# Shaping a nanobody against an anti-sigma factor antagonist

A valine at the end of a helix anchors the modeled binding site on our target, an anti-sigma factor antagonist. The starting nanobody gathers hydrophobic side chains around this residue and hydrogen-bonds to its backbone. All structures here are computed, so read every effect on binding as a prediction rather than a measurement.

Target sequence: MTHELTVRSRTGPAGPVIALAGELDHHTAPQVRALLPGLALRPGQQLVVDLARLTLCDSSGITVLIAARNLALAADATVVLTAVPDRVSRIIRTVGLEQVFHTHPTAQAAEAAWTPPSDSAPLLPPGR

Starting nanobody: EVQLVESGGGLVQAGGSLRLSCVASGITLSLNIIAWYRQPPGNERDWVATIFGSDIFYADSVKGRFTVSRDNAKNTLYLQMNSLEPEDTATYYCWDLNHNIWGQGTLVTVSS

A model of the two together, with the target as the first chain:
Amino acid sequence: MTHELTVRSRTGPAGPVIALAGELDHHTAPQVRALLPGLALRPGQQLVVDLARLTLCDSSGITVLIAARNLALAADATVVLTAVPDRVSRIIRTVGLEQVFHTHPTAQAAEAAWTPPSDSAPLLPPGR
Amino acid sequence: EVQLVESGGGLVQAGGSLRLSCVASGITLSLNIIAWYRQPPGNERDWVATIFGSDIFYADSVKGRFTVSRDNAKNTLYLQMNSLEPEDTATYYCWDLNHNIWGQGTLVTVSS
Repeated sequence: MTHELTVRSRTGPAGPVIALAGELDHHTAPQVRALLPGLALRPGQQLVVDLARLTLCDSSGITVLIAARNLALAADATVVLTAVPDRVSRIIRTVGLEQVFHTHPTAQAAEAAWTPPSDSAPLLPPGR
Repeated sequence: EVQLVESGGGLVQAGGSLRLSCVASGITLSLNIIAWYRQPPGNERDWVATIFGSDIFYADSVKGRFTVSRDNAKNTLYLQMNSLEPEDTATYYCWDLNHNIWGQGTLVTVSS
């Protein structure tokens, strides 16, 4: 069986967006792990991992999501998952990680919810 | 194959401590997502903690009392349980997500 994963990246209003399409498993996870260090992620930004077109995710795939989270934390940024397929949600819940990942229905929803850091405006209202 | 073998269970008084071990063969623990679960008598299995690499996540009911660690040279996962309460009484299992393999379990009984 041929395992395929397409990774597309773009710069969104809140930070980088990585869209994963296809199968995220032991055979394909290394390519995603290899691109993570090259992302230009700055404090206060969010890394969006868009899963709308993900058709398979096993434990190797979950390790990639954890790696993306760790990258974001190291950059004083956040990670969000968008359009998480039901089967991926079930895996996340099974290993007790549902409180670890913030999710949105779409990348647009994640971007709409994001509050920019305030070089132009501080993250408003938590009363810094 | 893949095998997980738990040990270290026993009877302990409330407030006491116990360390469980999970020895793995056929997999490298540091490369997989491994979890501790427990099954209290007459109940379903409950998630306790998950480890992957250096990342460790805990259920709220055990946070601050239980600590997971790993000895990569021995391919062994540990669960250090402190400040044990009678509600911690359960059979404890380790589980490898990737292979969907459970150990046989080790019984922990906490008496008041």

Numbering runs sequentially along each chain, not by an antibody scheme. The valine is target V95, and binder W47, T50, W95 and L97 all meet it. Another helical stretch of the target, from S59 to N70, also faces the binder's loops. Note that both chains have an L97. Each round makes one mutation in the working design, the best binder so far, and is judged against it.

## Round 1: N98→L

Binder N98, in CDR3, rests against target S59 and hydrogen-bonds to it. With leucine here, the design underperforms badly in silico, and no reliable binding pose emerges. Leucine is similar in size but has no amide, so the lost hydrogen bond is a likely cause. N98 stays.

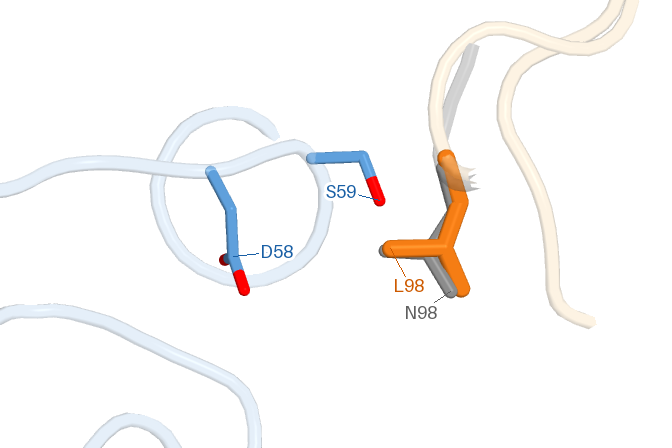
N98→L beside target D58 and S59, with the old side chain in gray, the new one in orange and target residues in blue. In every panel, a dashed line is a polar contact in that particular model; the description keeps to bonds found in a majority of the models.

## Round 2: I33→L

In CDR1, binder I33 touches target S59, I62 and T63. Changing it to leucine is predicted to destabilize the complex, and the variant's placement is uncertain. Both isomers are hydrophobic, which suggests that shape matters: isoleucine branches closer to the backbone. I33 is retained.

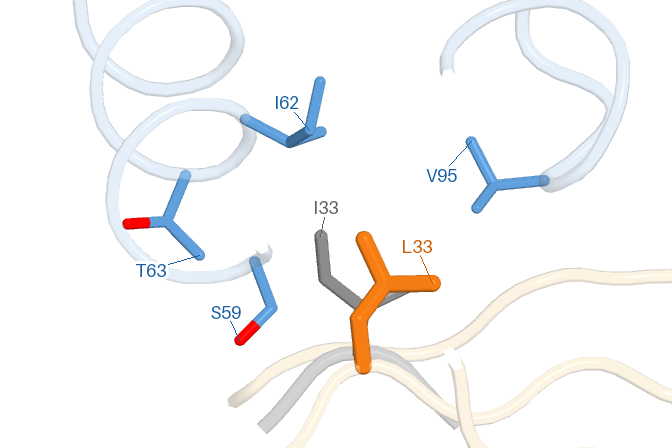
I33→L with target S59, I62, T63 and V95.

## Round 3: G53→D

Binder G53, in CDR2, has no lasting contact with the target. The aspartate variant outperforms the working design by a wide margin in silico and replaces it.

D53 finds no steady partner either, although binder F57 now lies against target R69. The contacts do not clearly explain so large a gain. One possibility is that replacing a flexible glycine helps set the loop's shape.

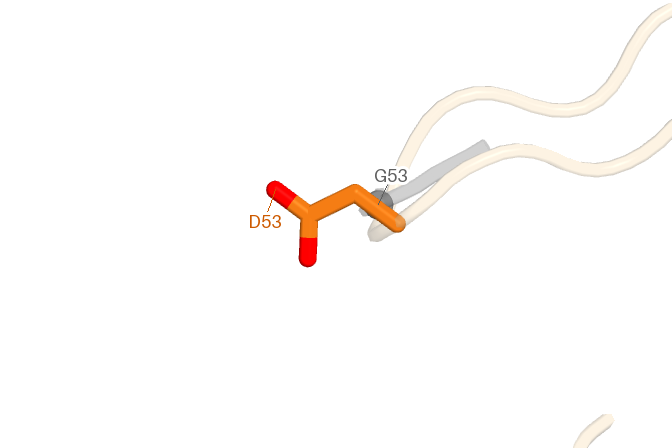
G53→D, with no target residue near enough to be drawn.

## Round 4: L97→D

Binder L97, in CDR3, nestles against target S59, I91 and V95. Aspartate at this position is predicted to destabilize the complex severely, and its contacts cannot be assigned with confidence. Burying a charge against I91 and V95 probably strips it of water with little in return. The leucine remains.

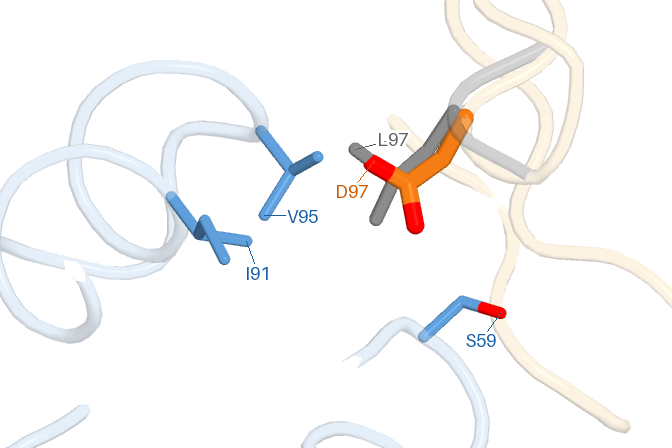
Binder L97→D overlaid on the earlier pose, near target S59, I91 and V95.

## Round 5: I33→T

In the current working design, binder I33 meets target I62, T63 and V95. The threonine variant falls far behind in silico, with no dependable pose, and is dropped. Threonine keeps the branch near the backbone but is smaller and more polar, so it probably covers this largely nonpolar patch less well.

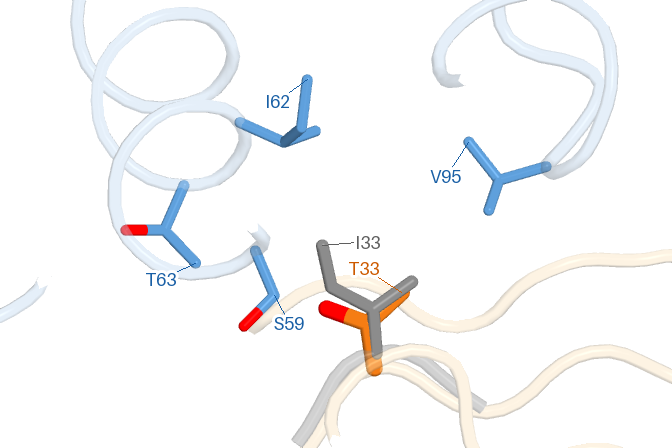
I33→T laid onto the earlier pose, with target S59, I62, T63 and V95.

## Round 6: T50→Y

Binder T50, in CDR2, touches target V95 and hydrogen-bonds to its backbone. A large destabilization is predicted when tyrosine takes its place, and the bound arrangement becomes uncertain. Tyrosine also has a hydroxyl, but at the far end of a ring that likely does not fit so near the target's backbone. T50 is kept.

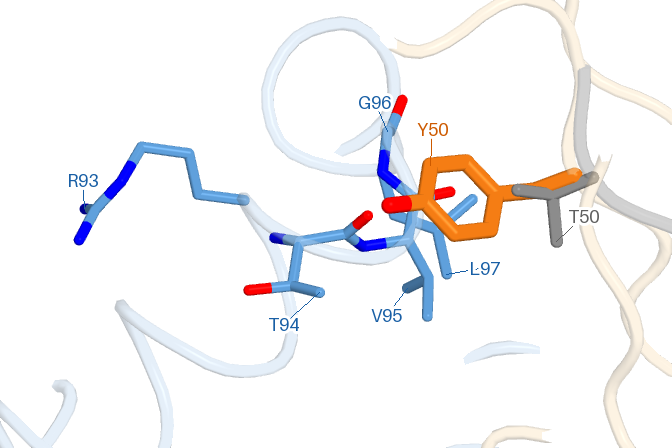
T50→Y superimposed on the earlier pose, alongside target R93 through L97.

## Round 7: D55→W

Binder D55, also in CDR2, forms a hydrogen bond with target N70. Mutating it to tryptophan yields a design that greatly underperforms in silico and has no trustworthy pose. A bulky ring presumably cannot reproduce the short polar link to N70, and the mutation is discarded.

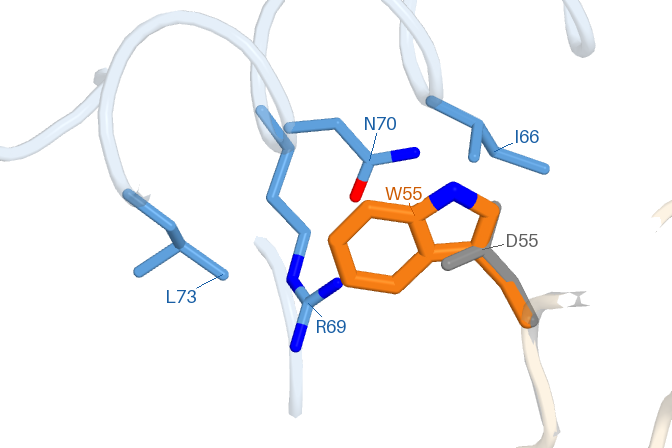
D55→W placed on the earlier pose, among target I66, R69, N70 and L73.

## Round 8: L97→F

Phenylalanine now replaces binder L97, the neighbor of target S59, I91 and V95. The predicted stability of the complex is essentially unchanged, so the working design keeps leucine.

The ring reaches the same target residues. Elsewhere, binder W47 loses its hydrogen bond to the target V95 backbone, and binder F57 parts from target R69. The patch seems to accept a larger hydrophobic group, with any benefit perhaps offset by these shifts.

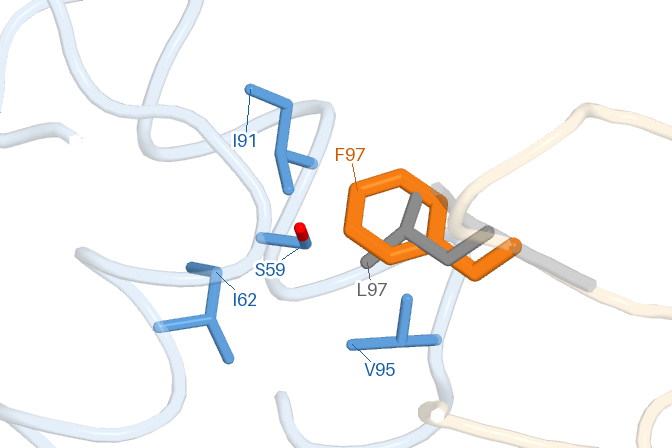
Binder L97→F with target S59, I62, I91 and V95.

## Round 9: F52→Y

Binder F52, in CDR2, lays its ring against target T63 and I66. Tyrosine is predicted to stabilize the complex, and Y52 joins D53 in the working design.

Its partners are still T63 and I66, so no new contact accounts for the gain. The hydroxyl may suit a partly exposed edge of the interface while the ring keeps its fit.

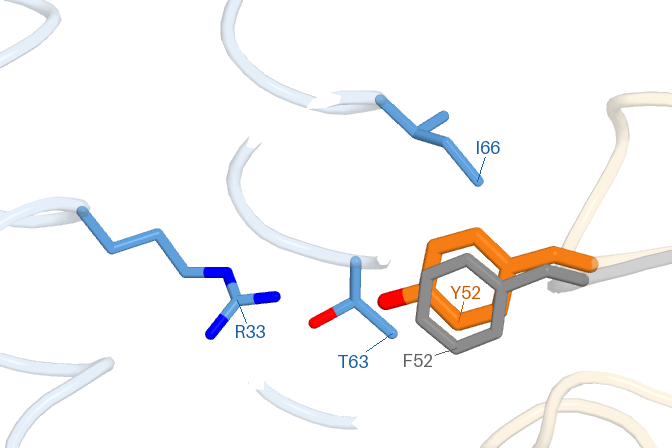
F52→Y with target R33, T63 and I66.

## Round 10: T50→F

This round puts phenylalanine in place of binder T50, which sits on target V95 and bonds to its backbone. In silico, the variant underperforms heavily, and it cannot be placed reliably. As with tyrosine, crowding is a plausible reason, together with the loss of threonine's close-set hydroxyl. Threonine stays.

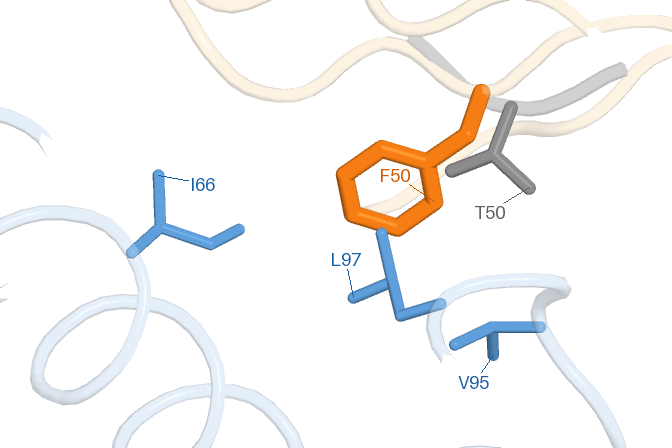
T50→F near target I66, V95 and L97.

## Round 11: D55→K

Lysine reverses the charge of binder D55, the hydrogen-bond partner of target N70. The mutation is predicted to be strongly destabilizing and is not adopted. No convincing pose is available to inspect, but lysine may be too long for the link to N70, and nearby target R69 may repel it.

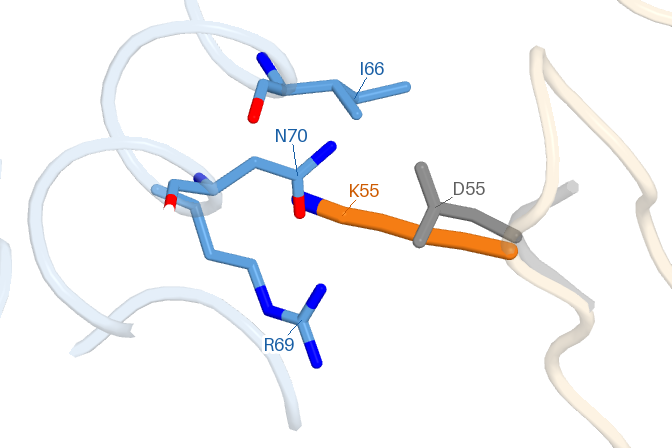
D55→K overlaid on the earlier pose, with target I66, R69 and N70.

## Round 12: D55→E

Glutamate keeps the charge of binder D55 while lengthening, by one carbon, the side chain that bonds to target N70. This variant underperforms by a large margin in silico, so D55 remains.

E55 forms a salt bridge with target R69, and the bond to N70 is gone. Reaching N70 with the proper geometry appears to matter more than pairing charges.

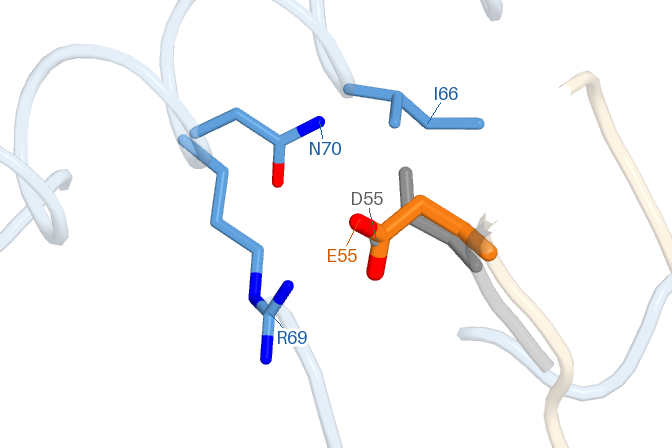
D55→E beside target I66, R69 and N70.

## Round 13: F57→V

Binder F57, in CDR2, covers L97 and V100 in a loop of the target. Shrinking it to valine is predicted to destabilize the complex greatly and leaves the pose in doubt. Valine is hydrophobic too, but probably too short to span this patch. F57 is retained.

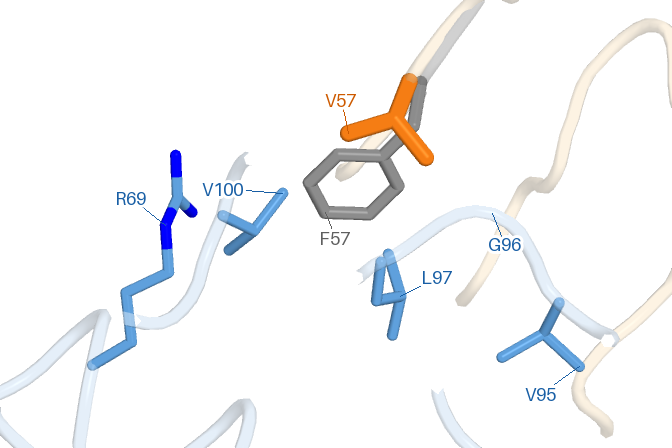
F57→V laid onto the earlier pose, with target R69, V95, G96, L97 and V100.

## Round 14: I33→W

Tryptophan replaces binder I33 where it contacts target I62, T63 and V95. The design sharply underperforms in silico, lacks a credible pose and is set aside. The large ring likely overfills the space. Taken with leucine and threonine, this points to a niche closely matched to isoleucine.

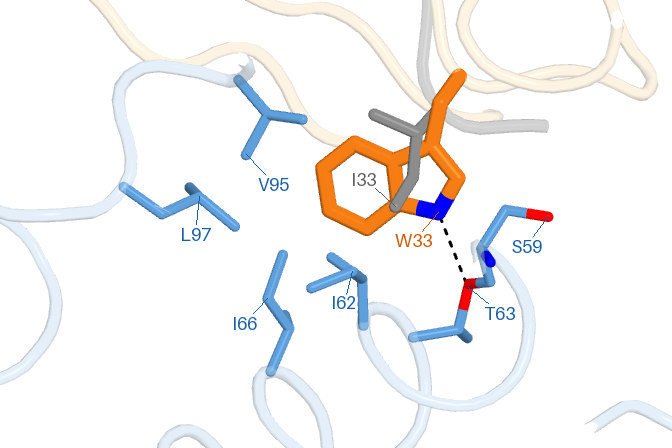
I33→W among target S59, I62, T63, I66, V95 and L97.

## Round 15: Y52→W

Binder Y52, which leans on target T63 and I66, becomes tryptophan. The prediction is a much less stable complex, with no well-defined placement. Since phenylalanine and tyrosine both fit, the fused rings are probably too wide for this spot. The working design keeps Y52.

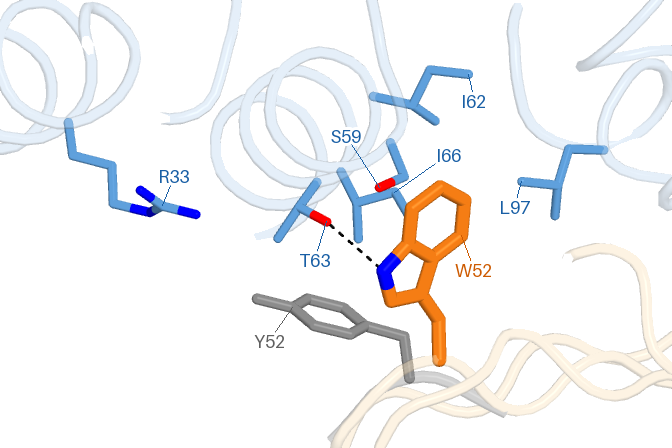
Y52→W with target R33, S59, I62, T63, I66 and L97.

## Round 16: F57→Y

Tyrosine adds a hydroxyl to binder F57, the ring over target L97 and V100. The variant underperforms in silico and is not carried forward.

Y57 touches the same residues, so the contacts leave the loss unexplained. Its hydroxyl may give up water without finding a partner. The same substitution was favored at binder position 52, a reminder that its effect depends on the surroundings.

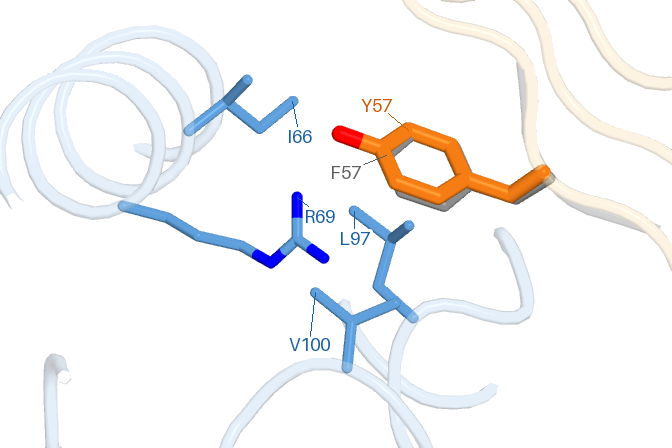
F57→Y near target I66, R69, L97 and V100.

## Round 17: D55→N

Asparagine swaps the carboxylate of binder D55, bonded to target N70, for a neutral amide. This design outperforms the working design in silico and takes its place.

N55 preserves the hydrogen bond to N70 and also settles against target I66. It matches aspartate's length, unlike tryptophan, lysine and glutamate, and its lack of charge probably eases the approach to a hydrophobic neighbor.

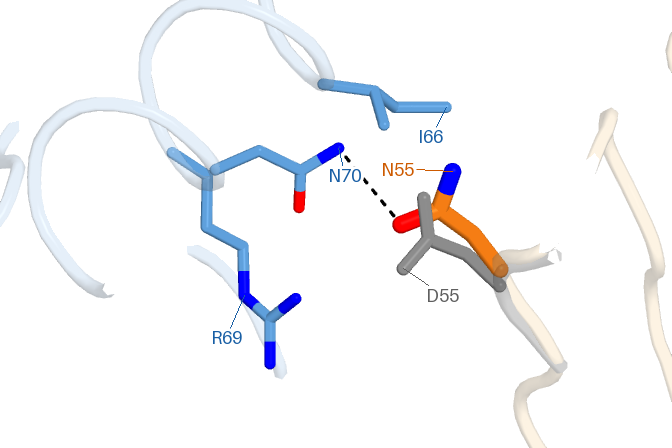
D55→N with target I66, R69 and N70.

## What this target wants from a binder

The best design carries G53→D, F52→Y and D55→N, all in CDR2. It far outperforms the starting nanobody in silico, and its interface is modeled with confidence.

Final nanobody: EVQLVESGGGLVQAGGSLRLSCVASGITLSLNIIAWYRQPPGNERDWVATIYDSNIFYADSVKGRFTVSRDNAKNTLYLQMNSLEPEDTATYYCWDLNHNIWGQGTLVTVSS

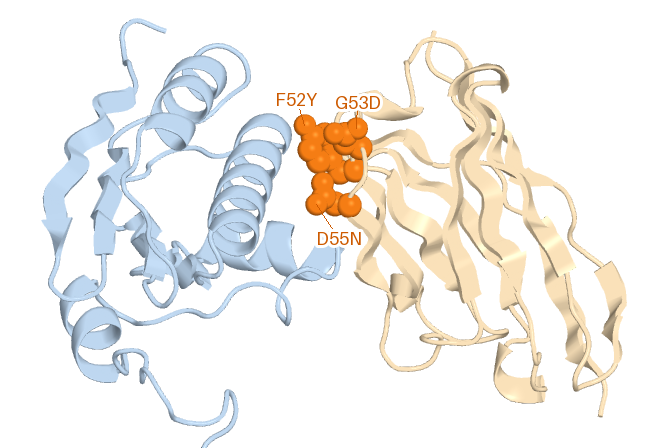
The whole final complex, with the target in pale blue, the binder in pale orange and the side chains that differ from the start as orange spheres.

The predictions favor a hydrophobic cluster around target V95, built from binder I33, W47, W95 and L97. Binder W47 and T50 hydrogen-bond to the backbone of that valine, and binder Y37 to the backbone of target T94. Y37, W47 and W95 are never mutated, so their roles rest on modeled contacts alone.

On the binder, the preferred residues are isoleucine at 33, a small threonine at 50, and leucine or phenylalanine at 97. Single aromatic rings do best at 52 and 57: tyrosine against target T63 and I66, and phenylalanine against target L97 and V100. Short polar side chains complete the interface, with binder N55 reaching target N70 and binder N98 reaching target S59. Aspartate is favored over glycine at binder position 53, despite making no steady contact.

In the binder, the predictions argue against large rings at 33, 50 and 55, tryptophan at 52, long charged side chains at 55, and aspartate at 97. They also disfavor leucine or threonine at 33, valine or tyrosine at 57, and leucine at 98. At this site, they favor keeping the size and reach of each contacting side chain while tuning its polarity to its neighbors.